Swapping residues in a nanobody against lipoate–protein ligase

The target is lipoate–protein ligase from Caldisphaera, possibly a single domain of it.

Target sequence: MGICELKAKKGLIRVSSQQDKGKIKSISITGDFMVFPEDVIWEMEKGLIGIDVDEKNIREMVKKYLSNAKLMGSSIDDFVEVIICSLRGE

Starting nanobody, numbered sequentially: EVQLVESGGGLVQPGGSLRLSCAASGVISPYNKMGWFRQAPGKGREFVATHAITKRFIRTNYADSVKGRFTISRDNAGNSVYLQMNSLRAEDTAVYYCLFQDLTEDGDPVGPVYWGQGTQVTVSS

Computed backbone of the complex, before any changes:
């Protein structure tokens, strides 16, 4: 299990994740960041389950879910980086 | 060179708790990784938990065997690491080793991994 916290320009992004056989098994994105509509984070969590742990795939999926969302004090890159960070080994 | 001083090991009954401490001293970066590995008799060193401090991230990793039972943390200065061990089981019996490694501000390893001398944890009725 990996946990990564990123302090964005406004707010904290925390990601907790598990992987199995090179695929995302579970992921939870929490914190006090501001994203509208808020549902998109929940949809992104579900969409990430089962994809290969690979920076290109993760970036494409995060862009897919967040491109039409309003991010206040954070960026798509912030979410990509903290998700990848949570999936790194010890 | 970095020196590590571990403490907090002991004998405890199943279901009990212990708190391990490790203090790092010497020439260290504010960005570093500290953590715990353990070794049971006749086995290799097994990953337990790590806590990495970088400029932008704090990264914590747990072995599946200890998640939900063990918690790694740092003091405010960042030179000491702690392992709170709850709901201890017989299979947690091992020598627990502290580790330290300097990191760049982006989290890349710098130099060698330093190891402590170990502290014995024994979980027995």
């Amino acid at each position: 299990m990996g946990i990564c916290e990123l302090k964005a320009k406004k707010g904290l992004i925390r990601v907790s994740s598990q992987q199995d056989k090179g695929k995302i098994k579970s992921i939870s994105i929490t914190g006090d960041f501001m994203v509208f509509p808020e549902d998109v984070i929940w949809e992104m969590e579900k969409g990430l389950i089962g994809i290969d742990v690979d920076e290109k795939n993760i970036r494409e999926m995060v862009k897919k879910y967040l491109s039409n969302a309003k991010l206040m004090g954070s960026s798509i890159d912030d979410f990509v980086e903290v998700i990848i960070c949570s999936l790194r080994g010890e | 060179e970095v020196q590590l001083v571990e403490s907090g090991g002991g004998l405890v009954q199943p279901g009990g708790s212990l708190r391990l401490s490790c203090a790092a001293s010497g020439v260290i970066s504010p960005y570093n990784k500290m953590g715990w590995f353990r070794q049971a008799p006749g086995k290799g060193r097994e990953f337990v938990a790590t806590h990495a401090i970088t400029k932008r991230f704090i990264r914590t990793n747990y072995a599946d065997s200890v998640k939900g039972r063990f918690t790694i943390s740092r003091d405010n200065a960042g030179n000491s690491v702690y392992l709170q061990m709850n709901s201890l089981r017989a299979e947690d019996t091992a020598v627990y080793y502290c580790l330290f490694q300097d990191l760049t501000e982006d989290g890349d390893p710098v130099g060698p991994v330093y190891w402590g001398q170990g502290t014995q944890v024994t979980v027995s009725s």

All structures and binding changes here are predicted by computation rather than measured.

The first variant swaps binder glycine 107 to asparagine in the CDR3 loop, where the glycine has no lasting target contact. Predicted binding is about the same, so the starting design remains the running best. Asn107 only grazes target Arg88, and a new hydrogen bond from binder Arg59 to the target's Gly89 backbone apparently adds little.

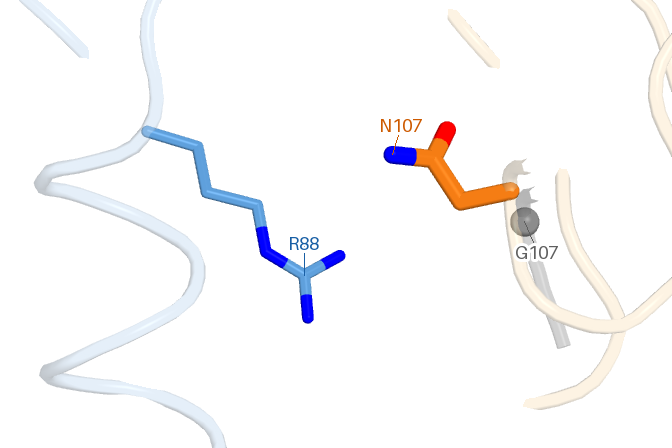
Glycine 107 to asparagine near target Arg88, with the old residue gray, the new one orange and the target blue. These views use one predicted model apiece and draw its polar contacts as dashes; the text goes by what most predictions agree on, which may be fewer bonds.

Next come lysine 33 to aspartate in CDR1 and arginine 59 to tyrosine in CDR2. Lys33 brushes target Glu90, while Arg59 rests against target Cys4, Cys85 and Arg88. Predicted affinity is far lower. No reliable bound arrangement emerges, so contacts cannot explain the loss.

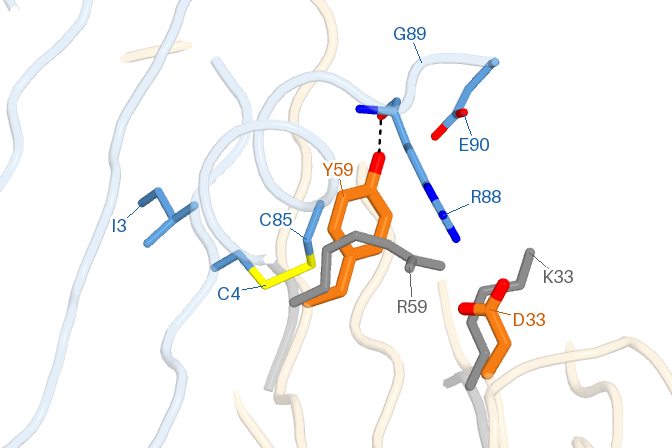
Lysine 33 to aspartate and arginine 59 to tyrosine, with target Cys4, Cys85, Arg88 and Glu90.

Within CDR2, arginine 56 to isoleucine is paired with phenylalanine 57 to methionine. Arg56 touches target Leu6 and forms salt bridges with Asp78 and Glu81; Phe57 nestles against target Leu6, Glu81, Val82 and Cys85. The pair is expected to reduce affinity. Met57 keeps the ring's partners, but Ile56 only skims the target, making the lost salt bridges the likelier cause.

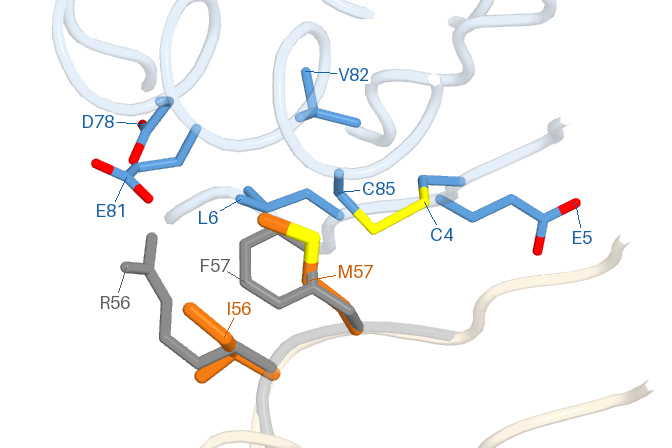
Arginine 56 to isoleucine and phenylalanine 57 to methionine, with target Leu6, Asp78, Glu81 and Val82.

Swapping arginine 59 to tryptophan changes only the side chain lying on target Cys4, Cys85 and Arg88. Predicted binding is much weaker. Trp59 keeps those neighbors and removes a positive charge beside Arg88, and binder Asn61 gains a hydrogen bond to target Gly89. These contacts do not explain the drop; perhaps the site prefers arginine's combination of reach, flexibility and charge.

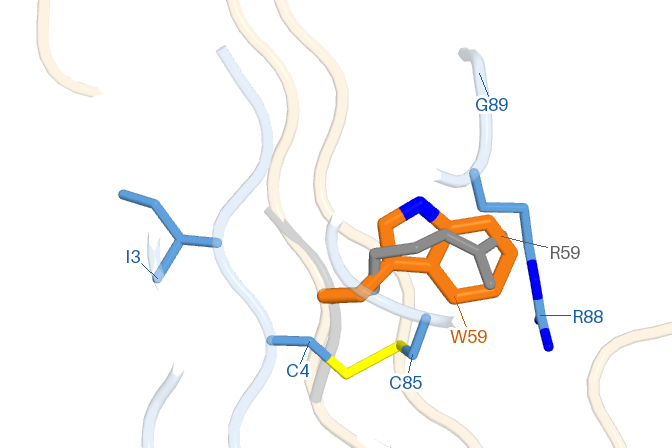
Arginine 59 to tryptophan, with target Cys4, Cys85 and Arg88.

Another variant combines lysine 33 to phenylalanine, near target Glu90, with arginine 56 to valine, at the salt bridges to target Asp78 and Glu81. Predicted affinity is much lower. The nanobody cannot be placed with confidence, so lost charge pairing is only a possible explanation.

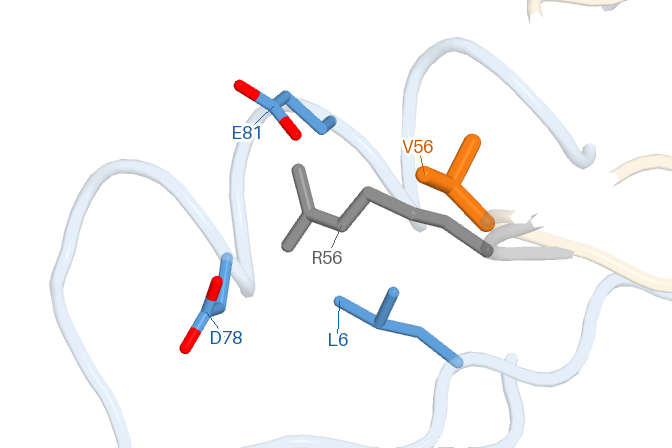
Arginine 56 to valine, overlaid on the earlier design's pose, with target Leu6, Asp78 and Glu81.

Threonine 50 to glutamine and phenylalanine 57 to valine alter CDR2 where it meets target Glu90 and the patch around target Leu6 and Val82, respectively. Together they are expected to reduce affinity sharply. Gln50 hardly reaches Glu90, and Val57 keeps target Leu6 and Cys85 but loses Glu81 and Val82. Valine may be too short to fill this patch, though either swap could be responsible.

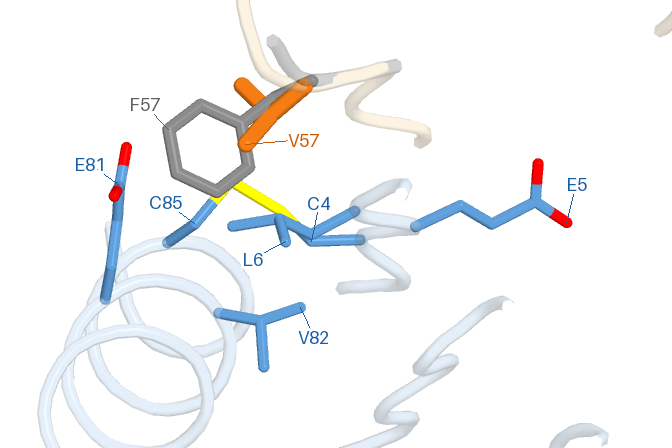
Phenylalanine 57 to valine, with target Leu6, Glu81, Val82 and Cys85.

Arginine 56 to threonine comes with isoleucine 58 to valine. Arg56 pairs with the target's acidic helix, and Ile58 makes a backbone hydrogen bond with target Glu5. Predicted binding is weaker. Val58 preserves that bond and Thr56 still meets target Leu6, which again points to the missing salt bridges.

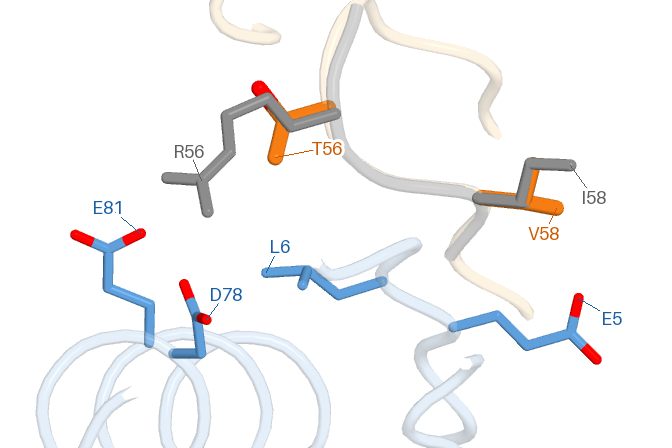
Arginine 56 to threonine and isoleucine 58 to valine, with target Glu5, Leu6, Asp78 and Glu81.

Phenylalanine 57 to methionine, on the target's Leu6 and Val82 patch, now accompanies proline 109 to glutamate, at a CDR3 position with no stable contact. Predicted binding is stronger, and this variant becomes the running best. Met57 retains the ring's partners, Glu109 makes no lasting contact, and binder Arg56 gains a backbone hydrogen bond with target Lys7. Flexible methionine may let the neighboring backbone settle closer, but this variant cannot separate the swaps.

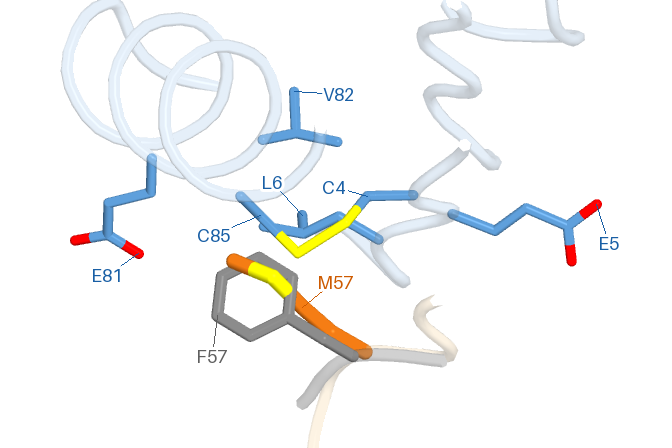
Phenylalanine 57 to methionine, with target Leu6, Glu81, Val82 and Cys85.

Arginine 56 to asparagine and arginine 59 to serine replace the side chains facing the target's acidic pair and its Cys4 and Cys85. The result is far lower predicted affinity. Asn56 holds only the backbone bond to target Lys7, and Ser59 makes glancing contact. Both seem too short to substitute for arginine, and neither can form a salt bridge.

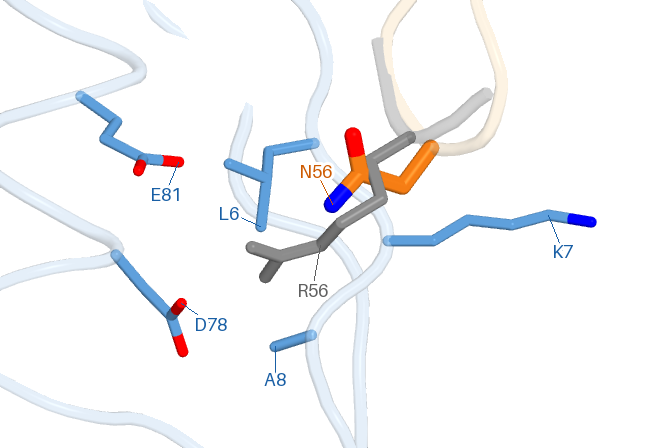
Arginine 56 to asparagine, with target Leu6, Lys7, Asp78 and Glu81.

Leucine 103 to glutamate changes a CDR3 residue with no persistent target contact. This swap is expected to enhance affinity and joins the running best. Glu103 lightly touches target Arg88, while binder Asn61 now rests on target Gly89 and hydrogen bonds to its backbone. Attraction between glutamate and arginine may help draw this edge of the interface together.

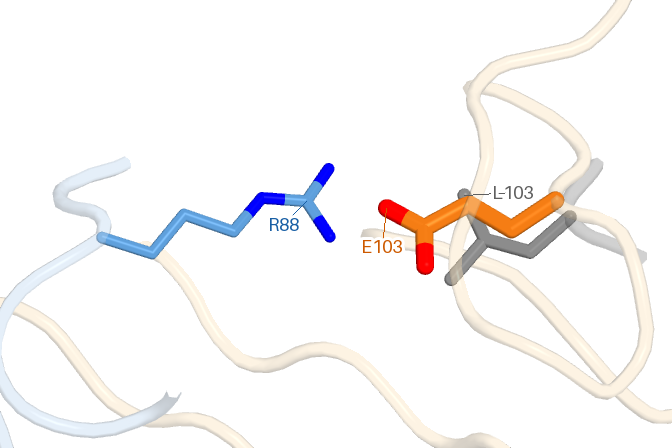
Leucine 103 to glutamate, with target Arg88.

Arginine 59 to asparagine is then combined with glycine 107 to threonine. Arg59 covers target Cys4, Cys85 and Arg88, and the Gly107 backbone by now hydrogen bonds to that same Arg88. Predicted binding is far weaker. Asn59 keeps the cysteines and bonds to the target's Ile3 backbone, but both positions lose Arg88, and binder Asn61 releases target Gly89 and Glu90. Either swap may loosen the hold on the target's tail.

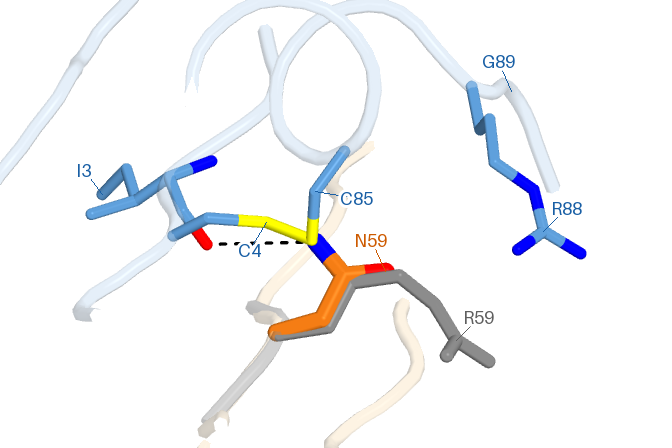
Arginine 59 to asparagine, with target Ile3, Cys4, Cys85 and Arg88.

The next variant carries threonine 54 to glycine and glutamate 109 to leucine. Thr54, in CDR2, has no settled contact, while Glu109 now brushes target Arg88 and Glu90. Predicted affinity is higher, and both swaps enter the running best. Gly54 stays unengaged and Leu109 grazes Arg88, but binder Thr50 regains Glu90 and binder Arg56 adds a hydrogen bond to the target's Lys7 backbone. Glycine may ease the loop's turn, or leucine may relieve repulsion from Glu90.

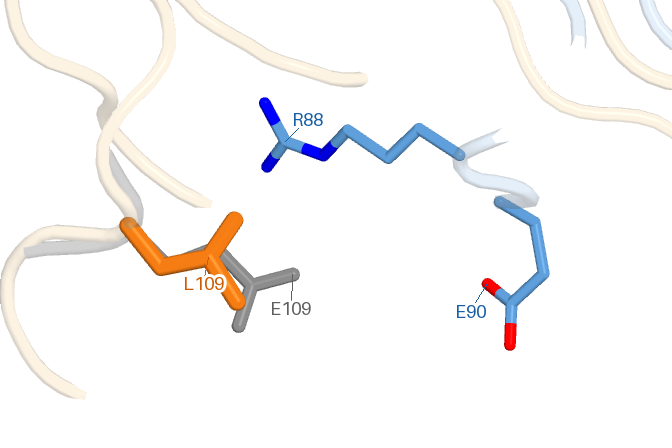
Glutamate 109 to leucine, with target Arg88 and Glu90.

Methionine 57 to phenylalanine is paired with isoleucine 58 to threonine. Met57 sits against target Leu6, Glu81, Val82 and Cys85, beside the backbone bond from Ile58 to target Glu5. Predicted binding is weaker. Thr58 maintains the bond, but Phe57 only skims the surface and binder Arg59 loses target Cys4, suggesting a less snug fit.

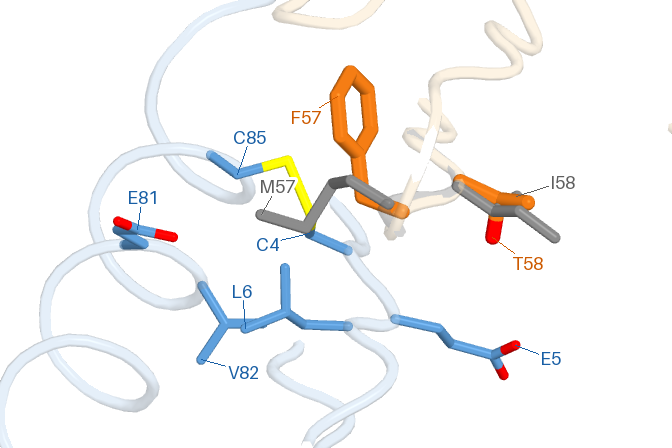
Methionine 57 to phenylalanine and isoleucine 58 to threonine, with target Cys4, Glu5, Leu6 and Cys85.

Methionine 57 to phenylalanine is then made alone, on the same patch. Predicted affinity is lower. The ring keeps methionine's partners and adds target Cys4, yet binder Arg59 loses Cys4, binder Thr50 loses target Glu90, and binder Arg56 loses its added bond to target Lys7. This isolates a preference for methionine, probably because it fills the space without disturbing its neighbors.

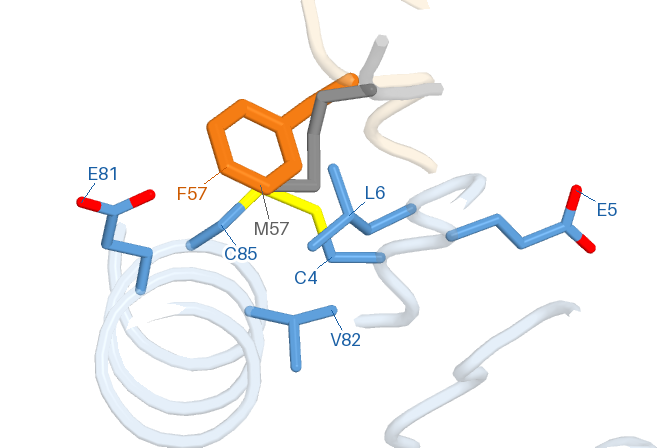
Methionine 57 to phenylalanine, with target Cys4, Leu6, Glu81, Val82 and Cys85.

Methionine 57 to isoleucine and isoleucine 58 to glutamate revisit that patch and the backbone pairing with target Glu5. The swaps are expected to reduce affinity. Ile57 gains target Cys4 but loses Val82 and Cys85, while Glu58 keeps the pairing but brings a negative charge near Glu5. Poorer packing and repulsion could both contribute.

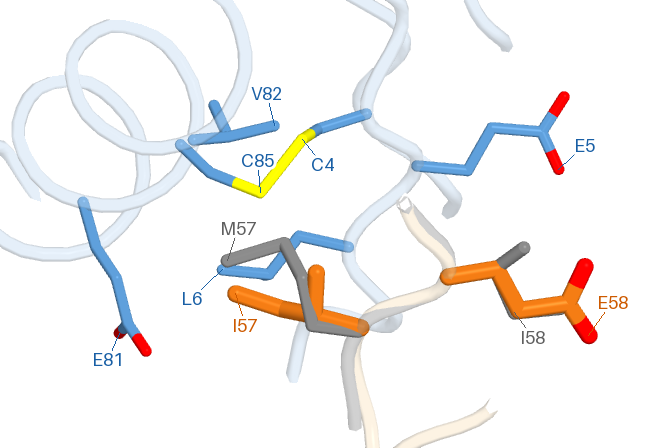
Methionine 57 to isoleucine and isoleucine 58 to glutamate, with target Glu5, Leu6, Val82 and Cys85.

Arginine 59 to aspartate reverses the charge lying against target Cys4, Cys85 and Arg88. Predicted binding is much weaker. Asp59 touches the cysteines but loses Arg88, despite their opposite charges. Binder Thr50, Arg56 and Asn61 also lose interactions with target Glu90, Glu81 and Gly89, respectively, suggesting that arginine here supports the wider interface.

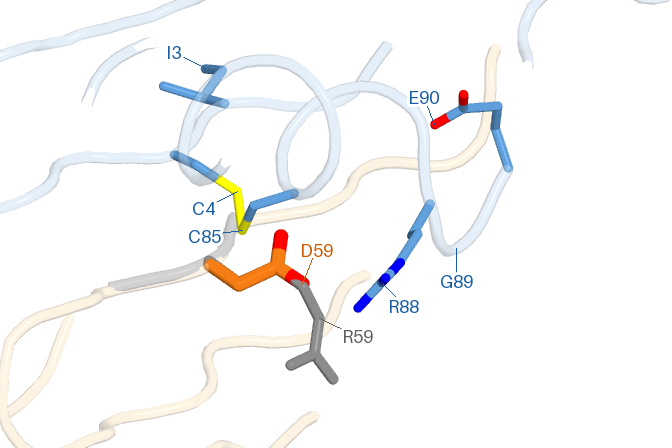
Arginine 59 to aspartate, with target Cys4, Cys85, Arg88 and Glu90.

Lysine 33 to proline alters the CDR1 residue that lightly meets target Glu90. Predicted affinity is far lower. There is no dependable bound structure to explain why, but every variant replacing Lys33 shares this result, hinting that lysine supports the loop's shape or the local charge balance.

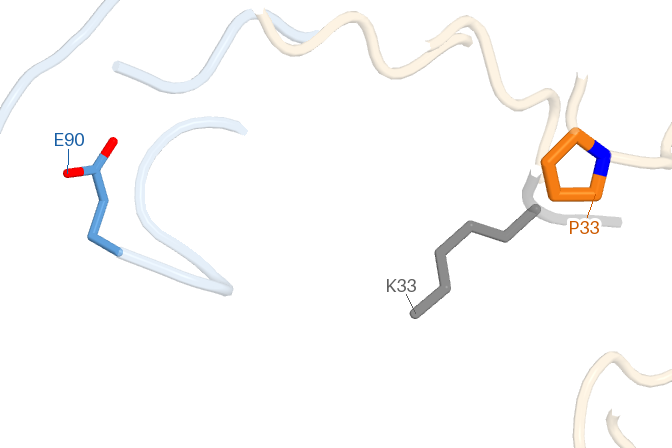
Lysine 33 to proline, with target Glu90.

The best design overall carries threonine 54 to glycine, phenylalanine 57 to methionine, leucine 103 to glutamate and proline 109 to leucine. Its predicted binding is far stronger than the starting design's, and its interface is modelled with confidence.

Final sequence: EVQLVESGGGLVQPGGSLRLSCAASGVISPYNKMGWFRQAPGKGREFVATHAIGKRMIRTNYADSVKGRFTISRDNAGNSVYLQMNSLRAEDTAVYYCLFQDETEDGDLVGPVYWGQGTQVTVSS

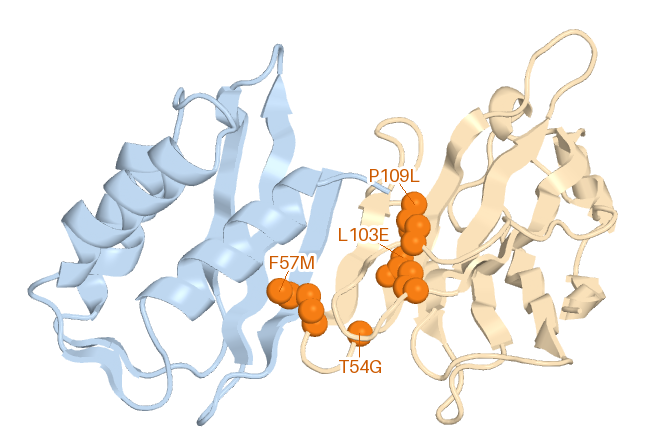
The final complex, with the target pale blue, the binder pale orange and the changed side chains as orange spheres.

The predictions favor a binder whose backbone at Arg56, Ile58, Thr60 and Tyr62 pairs with the target strand from Met1 to Lys7. Along that stretch, they favor Arg56 for reaching target Asp78 and Glu81, although it is never swapped alone; flexible, hydrophobic Met57 between the target's strand and helix; and long Arg59 across target Cys4, Cys85 and Arg88. Binder Phe47, Thr50 and Asn61 hold the target's tail, helped by acidic Glu103 near target Arg88. Binder Gly54 and Leu109 are supported only as a pair.

The predictions argue against replacing binder Lys33 or Arg59, even though the latter sits beside a like charge. They also disfavor a phenylalanine ring at position 57 and, on the less certain evidence of paired swaps, short neutral residues at 56, branched ones at 57 and an acid at 58.